Q: An arginine on the target lies within reach of both a glutamate and another arginine from the binder. That target is the gamma subunit of bacterial sarcosine oxidase, and the binder is a 64-residue minibinder.

Target sequence: MRASTIRKGSACVAETAANDIPVVSLTPCAPRGRINLRGDAGDPAFNEGVASVIGVGPPSQANTATSGSGGVILWLGPDEWLIEVAAAAESELAASLESTLSDLHAAVVVVGDAHITLALSGPKAVEVLAKGMTLDLDPDHFPAGCCARSLLAKAPVLLHRPSVDFLYEVTVTRSFADYISHWLRDAAVEYL

Starting binder: SDEEAERLIELLEDAPESERTKYAEAAAKVMSKESKRELKEEMESEGVDMSVYAPLYEALRFVN

Folding the sequences together gives this model.
């Protein structure tokens, strides 16, 4: 399928600029497979092993993500990553990682049911986040492709800015899902 | 098929926000892997309106 069938949003948004500009959208994401990965990013066998299973190696730079055919790998710390995959592929990919990495100093833990993600999009999304985050969201300090653990209001979150503009993904443990959903909707109310 | 996906994306574009996820998931399910990858990459390069297309972008990455 060709991307030419997709409406360019900037042109459509510009034509509706009078009264009803859709400046923010907040949408719960469908469940994803999620795998916590620990290991040694300096070990070529670890990086190659992960790449052979996920289609990409884990990011080595702090607060970045890598994306490949099998999923997205988000940096959580010097020896820790979150892998996001299709929900249906979670068990198979986790088993493949365990087998591939079995001789290395690594750990693989499935965590998919413990978290939810909300998608916050639109040109005012960063202003909504800024109401509850001390994280510097300036594009020069949080460019596309970056991720960070932080607080959003009172909830620990993982914030990810995928490789597109005006989209932020907020991941929280399920115990905070209702809290953060209501907080984000309230913080966004002037833009909805 | 890709034709089915194009129709579903047209429905997504005209749908209220609360309905967009279901059309996005349905579109991704009828697309080939190659078509999903190509559309995802185009969305990343073209700057599409994510207030409309975020559910489609998610489905292209995470729906088989």

How do the two meet?

A: The arginine is the target's Arg32, which forms a salt bridge with binder Glu58 in helix 4. That helix also reaches the target loop around Val164, while binder helices 1 and 3 meet the target's N-terminal stretch, Met1 to Lys8. All structures and binding outcomes here are computer predictions, not measurements. Each candidate is compared with the best design so far, called the reference.

Q: What happens with the binder substitutions L39N, in helix 3, and N64Y, at the C-terminus?

A: They bring a large predicted loss. Leu39 rests on target Ala3 and Asn64 grazes target Ala86, but the candidate has no reliable docked position. Making Leu39 polar may remove useful nonpolar contact, though the bulky tyrosine could also be responsible.

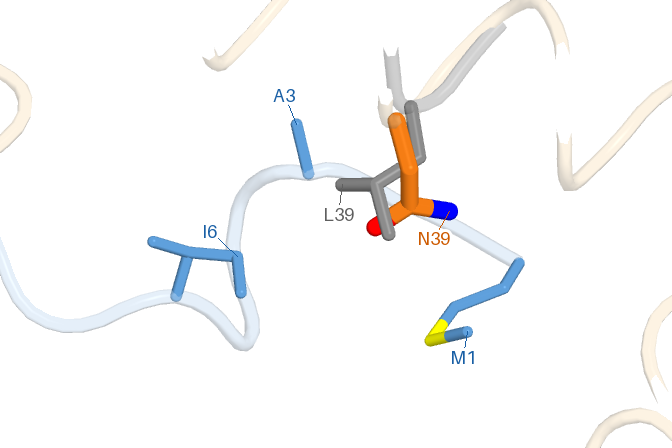
L39N overlaid on the earlier pose near target Met1, Ala3 and Ile6, with the old side chain gray, the new one orange and target residues blue. The close-ups each come from a single predicted structure, whose polar contacts are dashed; the description keeps to bonds found in a majority of the models.

Q: And Y57I, in helix 4?

A: The predicted loss is large. Tyr57 lies against the target's Pro162, Val164 and Leu167, and with isoleucine the binder finds no convincing fit. Being hydrophobic is apparently not enough: a short, branched side chain probably cannot cover this patch as the ring does.

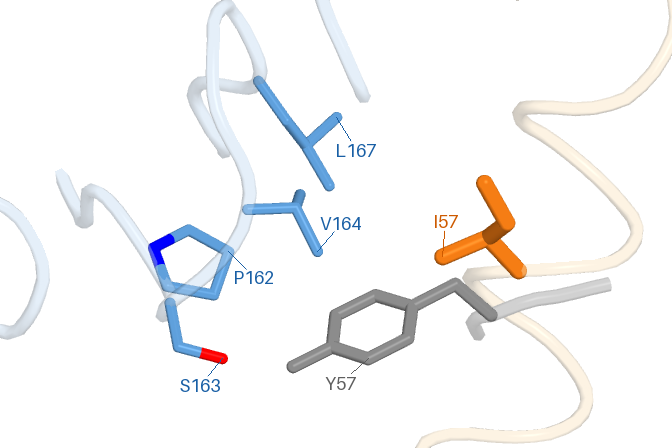
Y57I beside target Pro162, Val164 and Leu167.

Q: How does V48A fare, in the loop before helix 4?

A: It gives a predicted gain and becomes the reference. Val48 packs against target Ile6, whereas alanine only brushes Ile6, Arg7 and Gly9. Elsewhere, binder Glu6 and Glu17 gain salt bridges to target Arg2 and Arg185, while binder Asp14 loses its bridge to Arg7 and two hydrogen bonds to the target's backbone disappear. The smaller residue may let the chains settle differently.

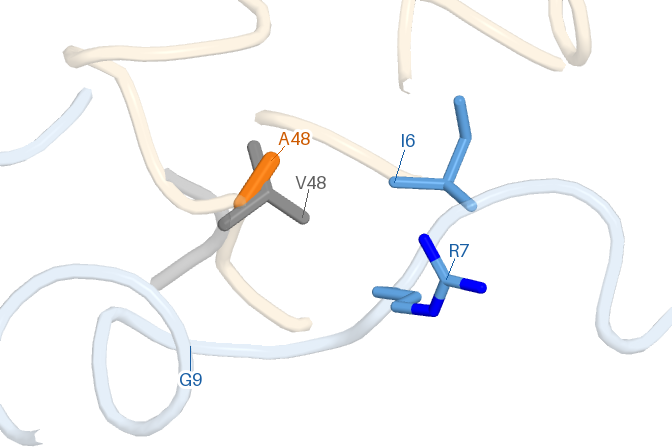
V48A near target Ile6, Arg7 and Gly9.

Q: What does E58D do in helix 4?

A: Predicted binding is essentially unchanged, so the reference stays. Both acids touch target Cys29, pair with Arg32 and sit near the like charge of Glu169. The shorter aspartate gives up packing on target Ala119 and Glu169 but hydrogen-bonds to the backbone of Ala30. Either length seems able to serve the arginine.

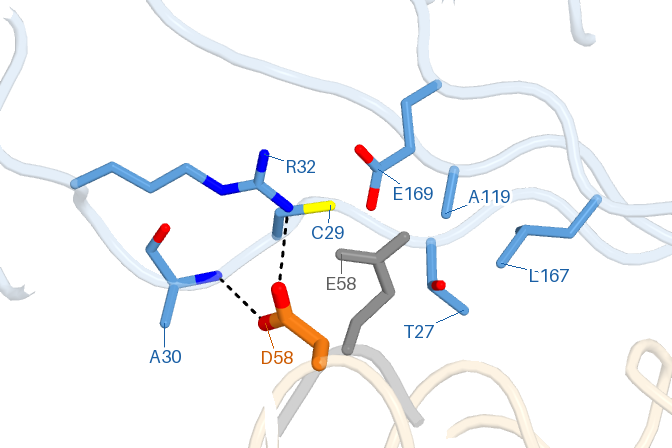
E58D with target Cys29, Ala30, Arg32 and Glu169.

Q: What about D49Y, in the loop before helix 4?

A: A large predicted loss follows. Asp49 touches target Val13, while tyrosine spreads across Arg7, Lys8, Gly9, Cys12 and Ile21, and binder Asn64 loses its hold on target Ala86. The contacts alone do not explain the result, but broader contact clearly need not mean a better design.

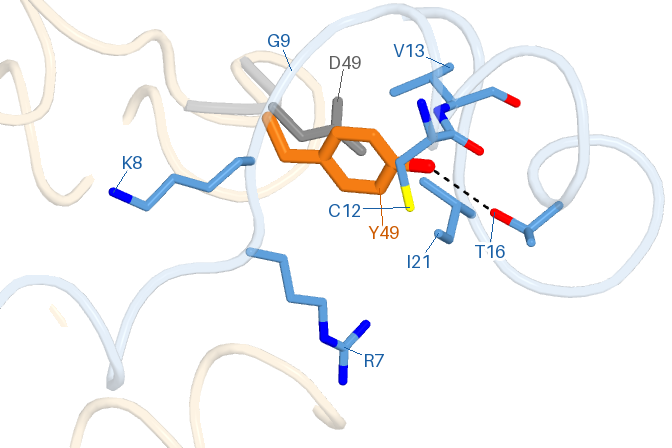
D49Y among target Arg7, Lys8, Gly9, Cys12, Val13 and Ile21.

Q: Suppose E13Y in helix 1 is combined with E44Y in helix 3.

A: That candidate shows a large predicted loss. In the reference, Glu13 makes a salt bridge with target Arg7 and Glu44 leans on target Val164. With both tyrosines, no dependable complex emerges. The rings may be hard to accommodate, but neither can be blamed individually.

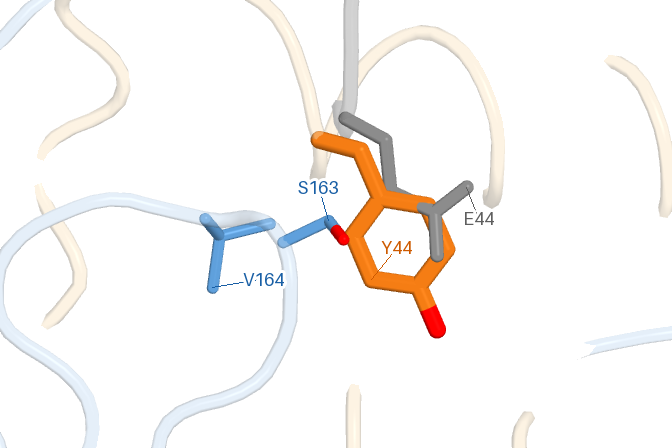
E44Y superimposed on the earlier pose beside target Ser163 and Val164.

Q: And E6D in helix 1, together with N64L at the C-terminus?

A: Together they cause a large predicted loss. Binder Asp6 keeps the salt bridge to target Arg2 but drops the glutamate's packing on Met1. Leu64 touches target Ala86, as the asparagine does. Losing the methionine contact may matter, yet such modest differences do not fully account for the outcome.

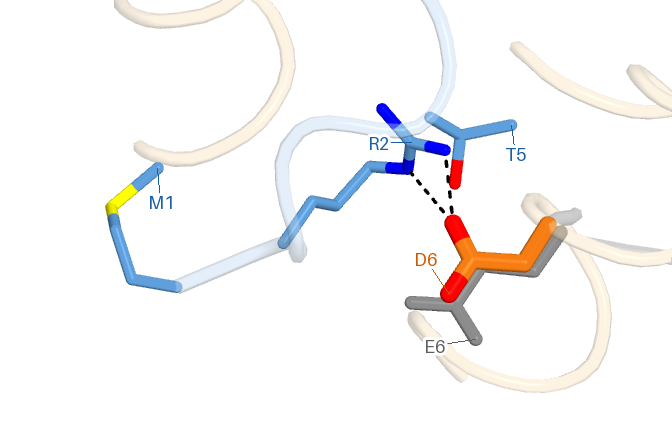
E6D near target Met1, Arg2 and Thr5.

Q: What comes of E13A in helix 1 with S51V in helix 4?

A: The pair yields a predicted gain and joins V48A in the new reference. Binder Ala13 rests on target Arg7 in place of the glutamate's salt bridge. Ser51 only skims target Ser25, Ser121, Gly122 and Pro123, whereas valine packs against Pro22, Val23 and Val24. Matching that nonpolar stretch is a plausible benefit, although the two substitutions cannot be credited separately.

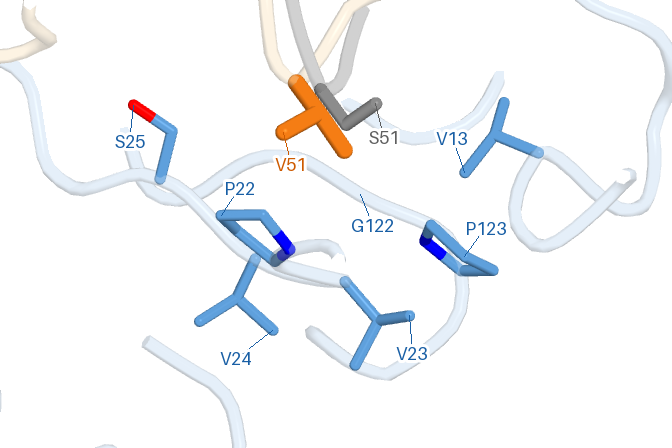
S51V beside target Pro22, Val23, Val24 and Ser25.

Q: How does Y57Q turn out in helix 4?

A: It produces a large predicted loss. The tyrosine covers target Val164 and Leu167 in this reference, and glutamine leaves the binder without a credible placement. Since both a polar and an aliphatic replacement fare badly, the broad aromatic ring is probably what suits this surface.

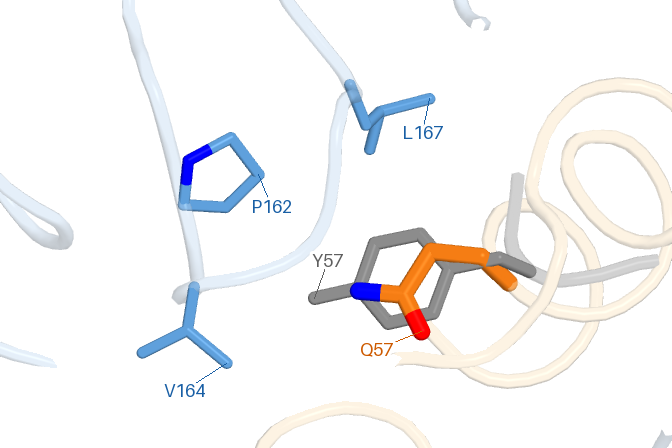
Y57Q facing target Pro162, Val164 and Leu167.

Q: What is the effect of R61N, further along that helix?

A: Here the prediction is a large loss. Binder Arg61 packs on target Pro162 and forms a salt bridge with Glu169, despite lying near the positive Arg32. With asparagine, the docking becomes uncertain. A short, neutral side chain presumably cannot supply the same reach or charge.

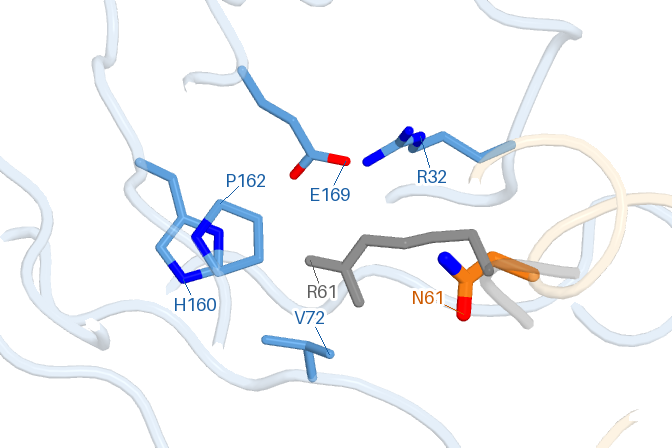
R61N laid over the earlier pose near target Arg32, Pro162 and Glu169.

Q: What about L39S in helix 3 plus M50E in helix 4?

A: The result is a large predicted loss. Leu39 sits against target Ala3 and Ile6, while Met50 packs on target Val164 and hydrogen-bonds to Ser121 through its backbone. The candidate settles into no trustworthy arrangement. Both substitutions put polar groups at nonpolar contacts, so either or both could be costly.

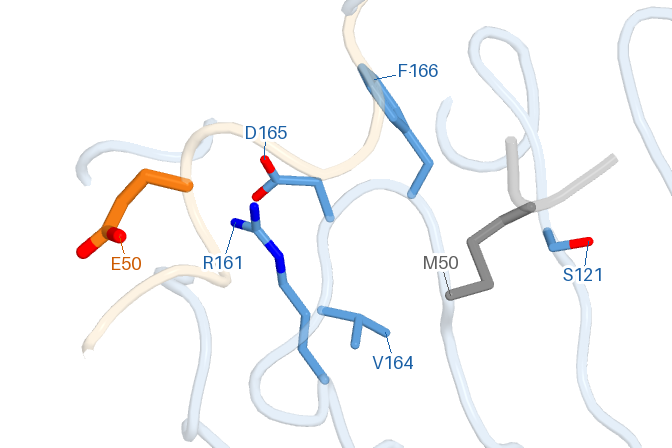
M50E placed on the earlier pose near target Ser121, Val164 and Asp165.

Q: And V51G, in helix 4?

A: This gives a large predicted loss. Glycine removes the side chain that meets target Pro22, Val23 and Val24, and no clear binding mode remains. Glycine also tends to destabilize helices, which may contribute, since earlier references dock with only a lightly touching serine here.

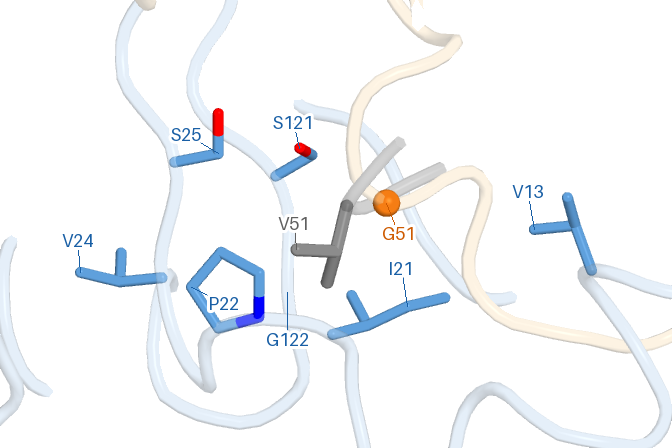
V51G near target Ile21, Pro22 and Val24.

Q: How does L39F do in helix 3?

A: It brings a predicted loss, though a less severe one. Phenylalanine keeps the leucine's contact with target Ile6 but trades Ala3 for Met1 and Arg2. Binder Glu6 and Ile9 come off Met1, and binder Glu42 loses its hydrogen bond to the Ala3 backbone. The larger ring seems to disturb how the target's N-terminus lies against its neighbors.

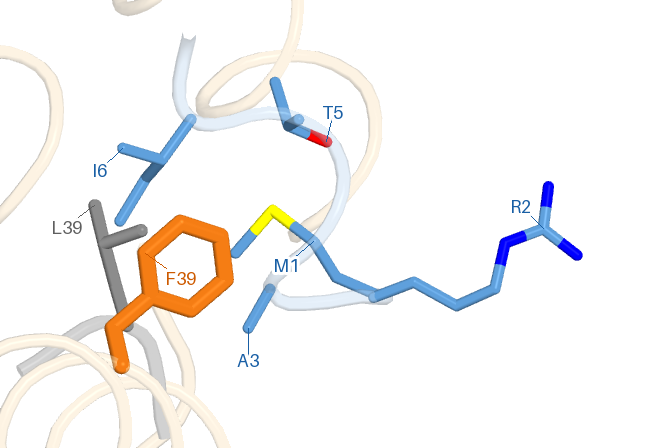
L39F among target Met1, Arg2, Ala3 and Ile6.

Q: What happens when D14A in helix 1 accompanies E44R in helix 3?

A: Predicted binding holds about level, and neither is carried forward. Asp14 bridges to target Arg7 in this reference, while alanine makes no lasting contact. Binder Arg44 packs on target Ser163 and Val164 just as the glutamate does. Neither original charge looks essential, although new contacts, including a backbone hydrogen bond between binder Gly47 and target Gly9, may compensate.

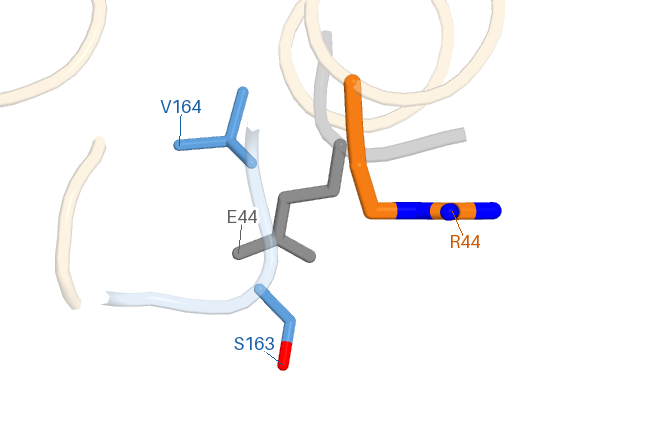
E44R beside target Ser163 and Val164.

Q: What does R61G do in helix 4?

A: A large loss is predicted. Without the side chain that reaches target Glu169 and Pro162, the binder has no well-defined position. Glycine could weaken the helix too, but the similar outcome with asparagine suggests that the arginine itself matters.

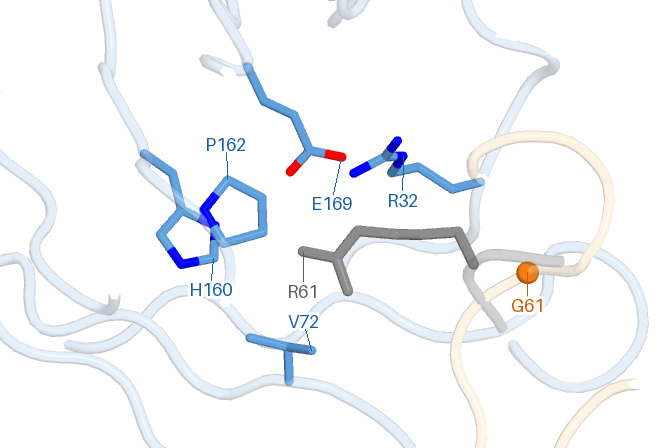
R61G overlaid on the earlier pose near target Arg32, Pro162 and Glu169.

Q: And A48G, in the loop before helix 4?

A: There is no appreciable predicted change, and alanine stays. It just grazes target Ile6 and Arg7, and glycine still grazes Ile6. With both small residues doing similarly and valine less well, this position appears to benefit more from leaving room than from packing.

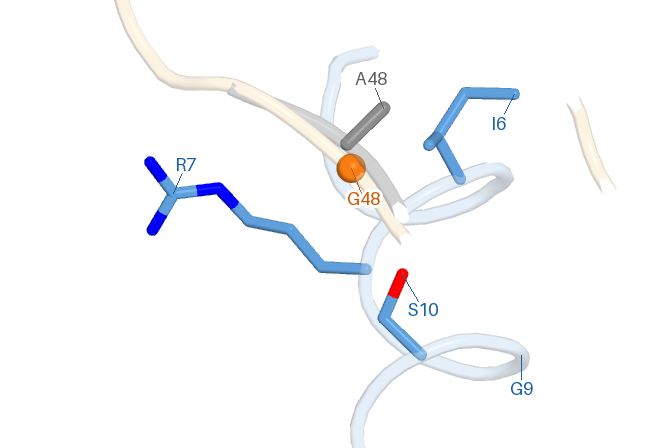
A48G near target Ile6, Arg7 and Gly9.

Q: Which design comes out best overall?

A: The one carrying E13A, V48A and S51V. It shows a large predicted gain over the start, and its interface is modelled with confidence.

Its sequence: SDEEAERLIELLADAPESERTKYAEAAAKVMSKESKRELKEEMESEGADMVVYAPLYEALRFVN

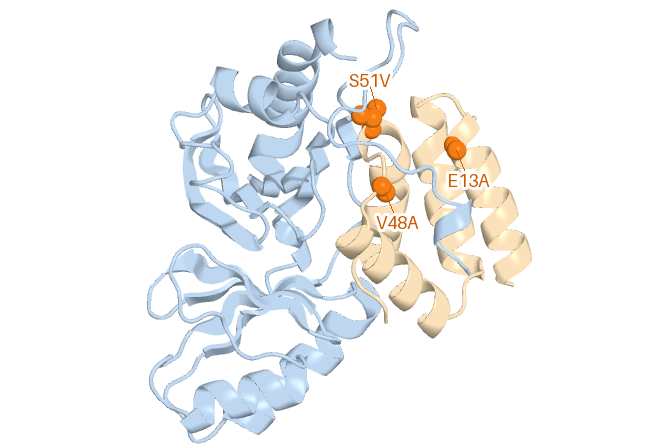
The whole final complex, with the target pale blue, the binder pale orange and the side chains that differ from the start as orange spheres.

Q: What, then, does this target want from a binder?

A: The predictions favor an interface carried largely by helix 4. It offers aromatic Tyr57 to target Val164 and Leu167, long, positive Arg61 to Glu169 and Pro162, and compact, nonpolar Val51 to the stretch from Pro22 to Val24. Either acid at binder position 58 can pair with target Arg32. Binder Met50 on Val164 and Phe62 around Val72 add nonpolar contact, though their individual contributions are unresolved.

Along the target's N-terminal stretch, the predictions favor leucine at binder position 39 and a small residue at 48. Salt bridges to target Arg7 from binder positions 13 and 14 appear less important. They argue against replacing the ring at 57, shortening Arg61, putting glycine at 51, or adding aromatic bulk at 39 or 49. Polar residues at 39 and 50, tyrosines at 13 and 44, aspartate at 6 and larger residues at 64 also warrant caution, but their predicted losses come only from paired substitutions.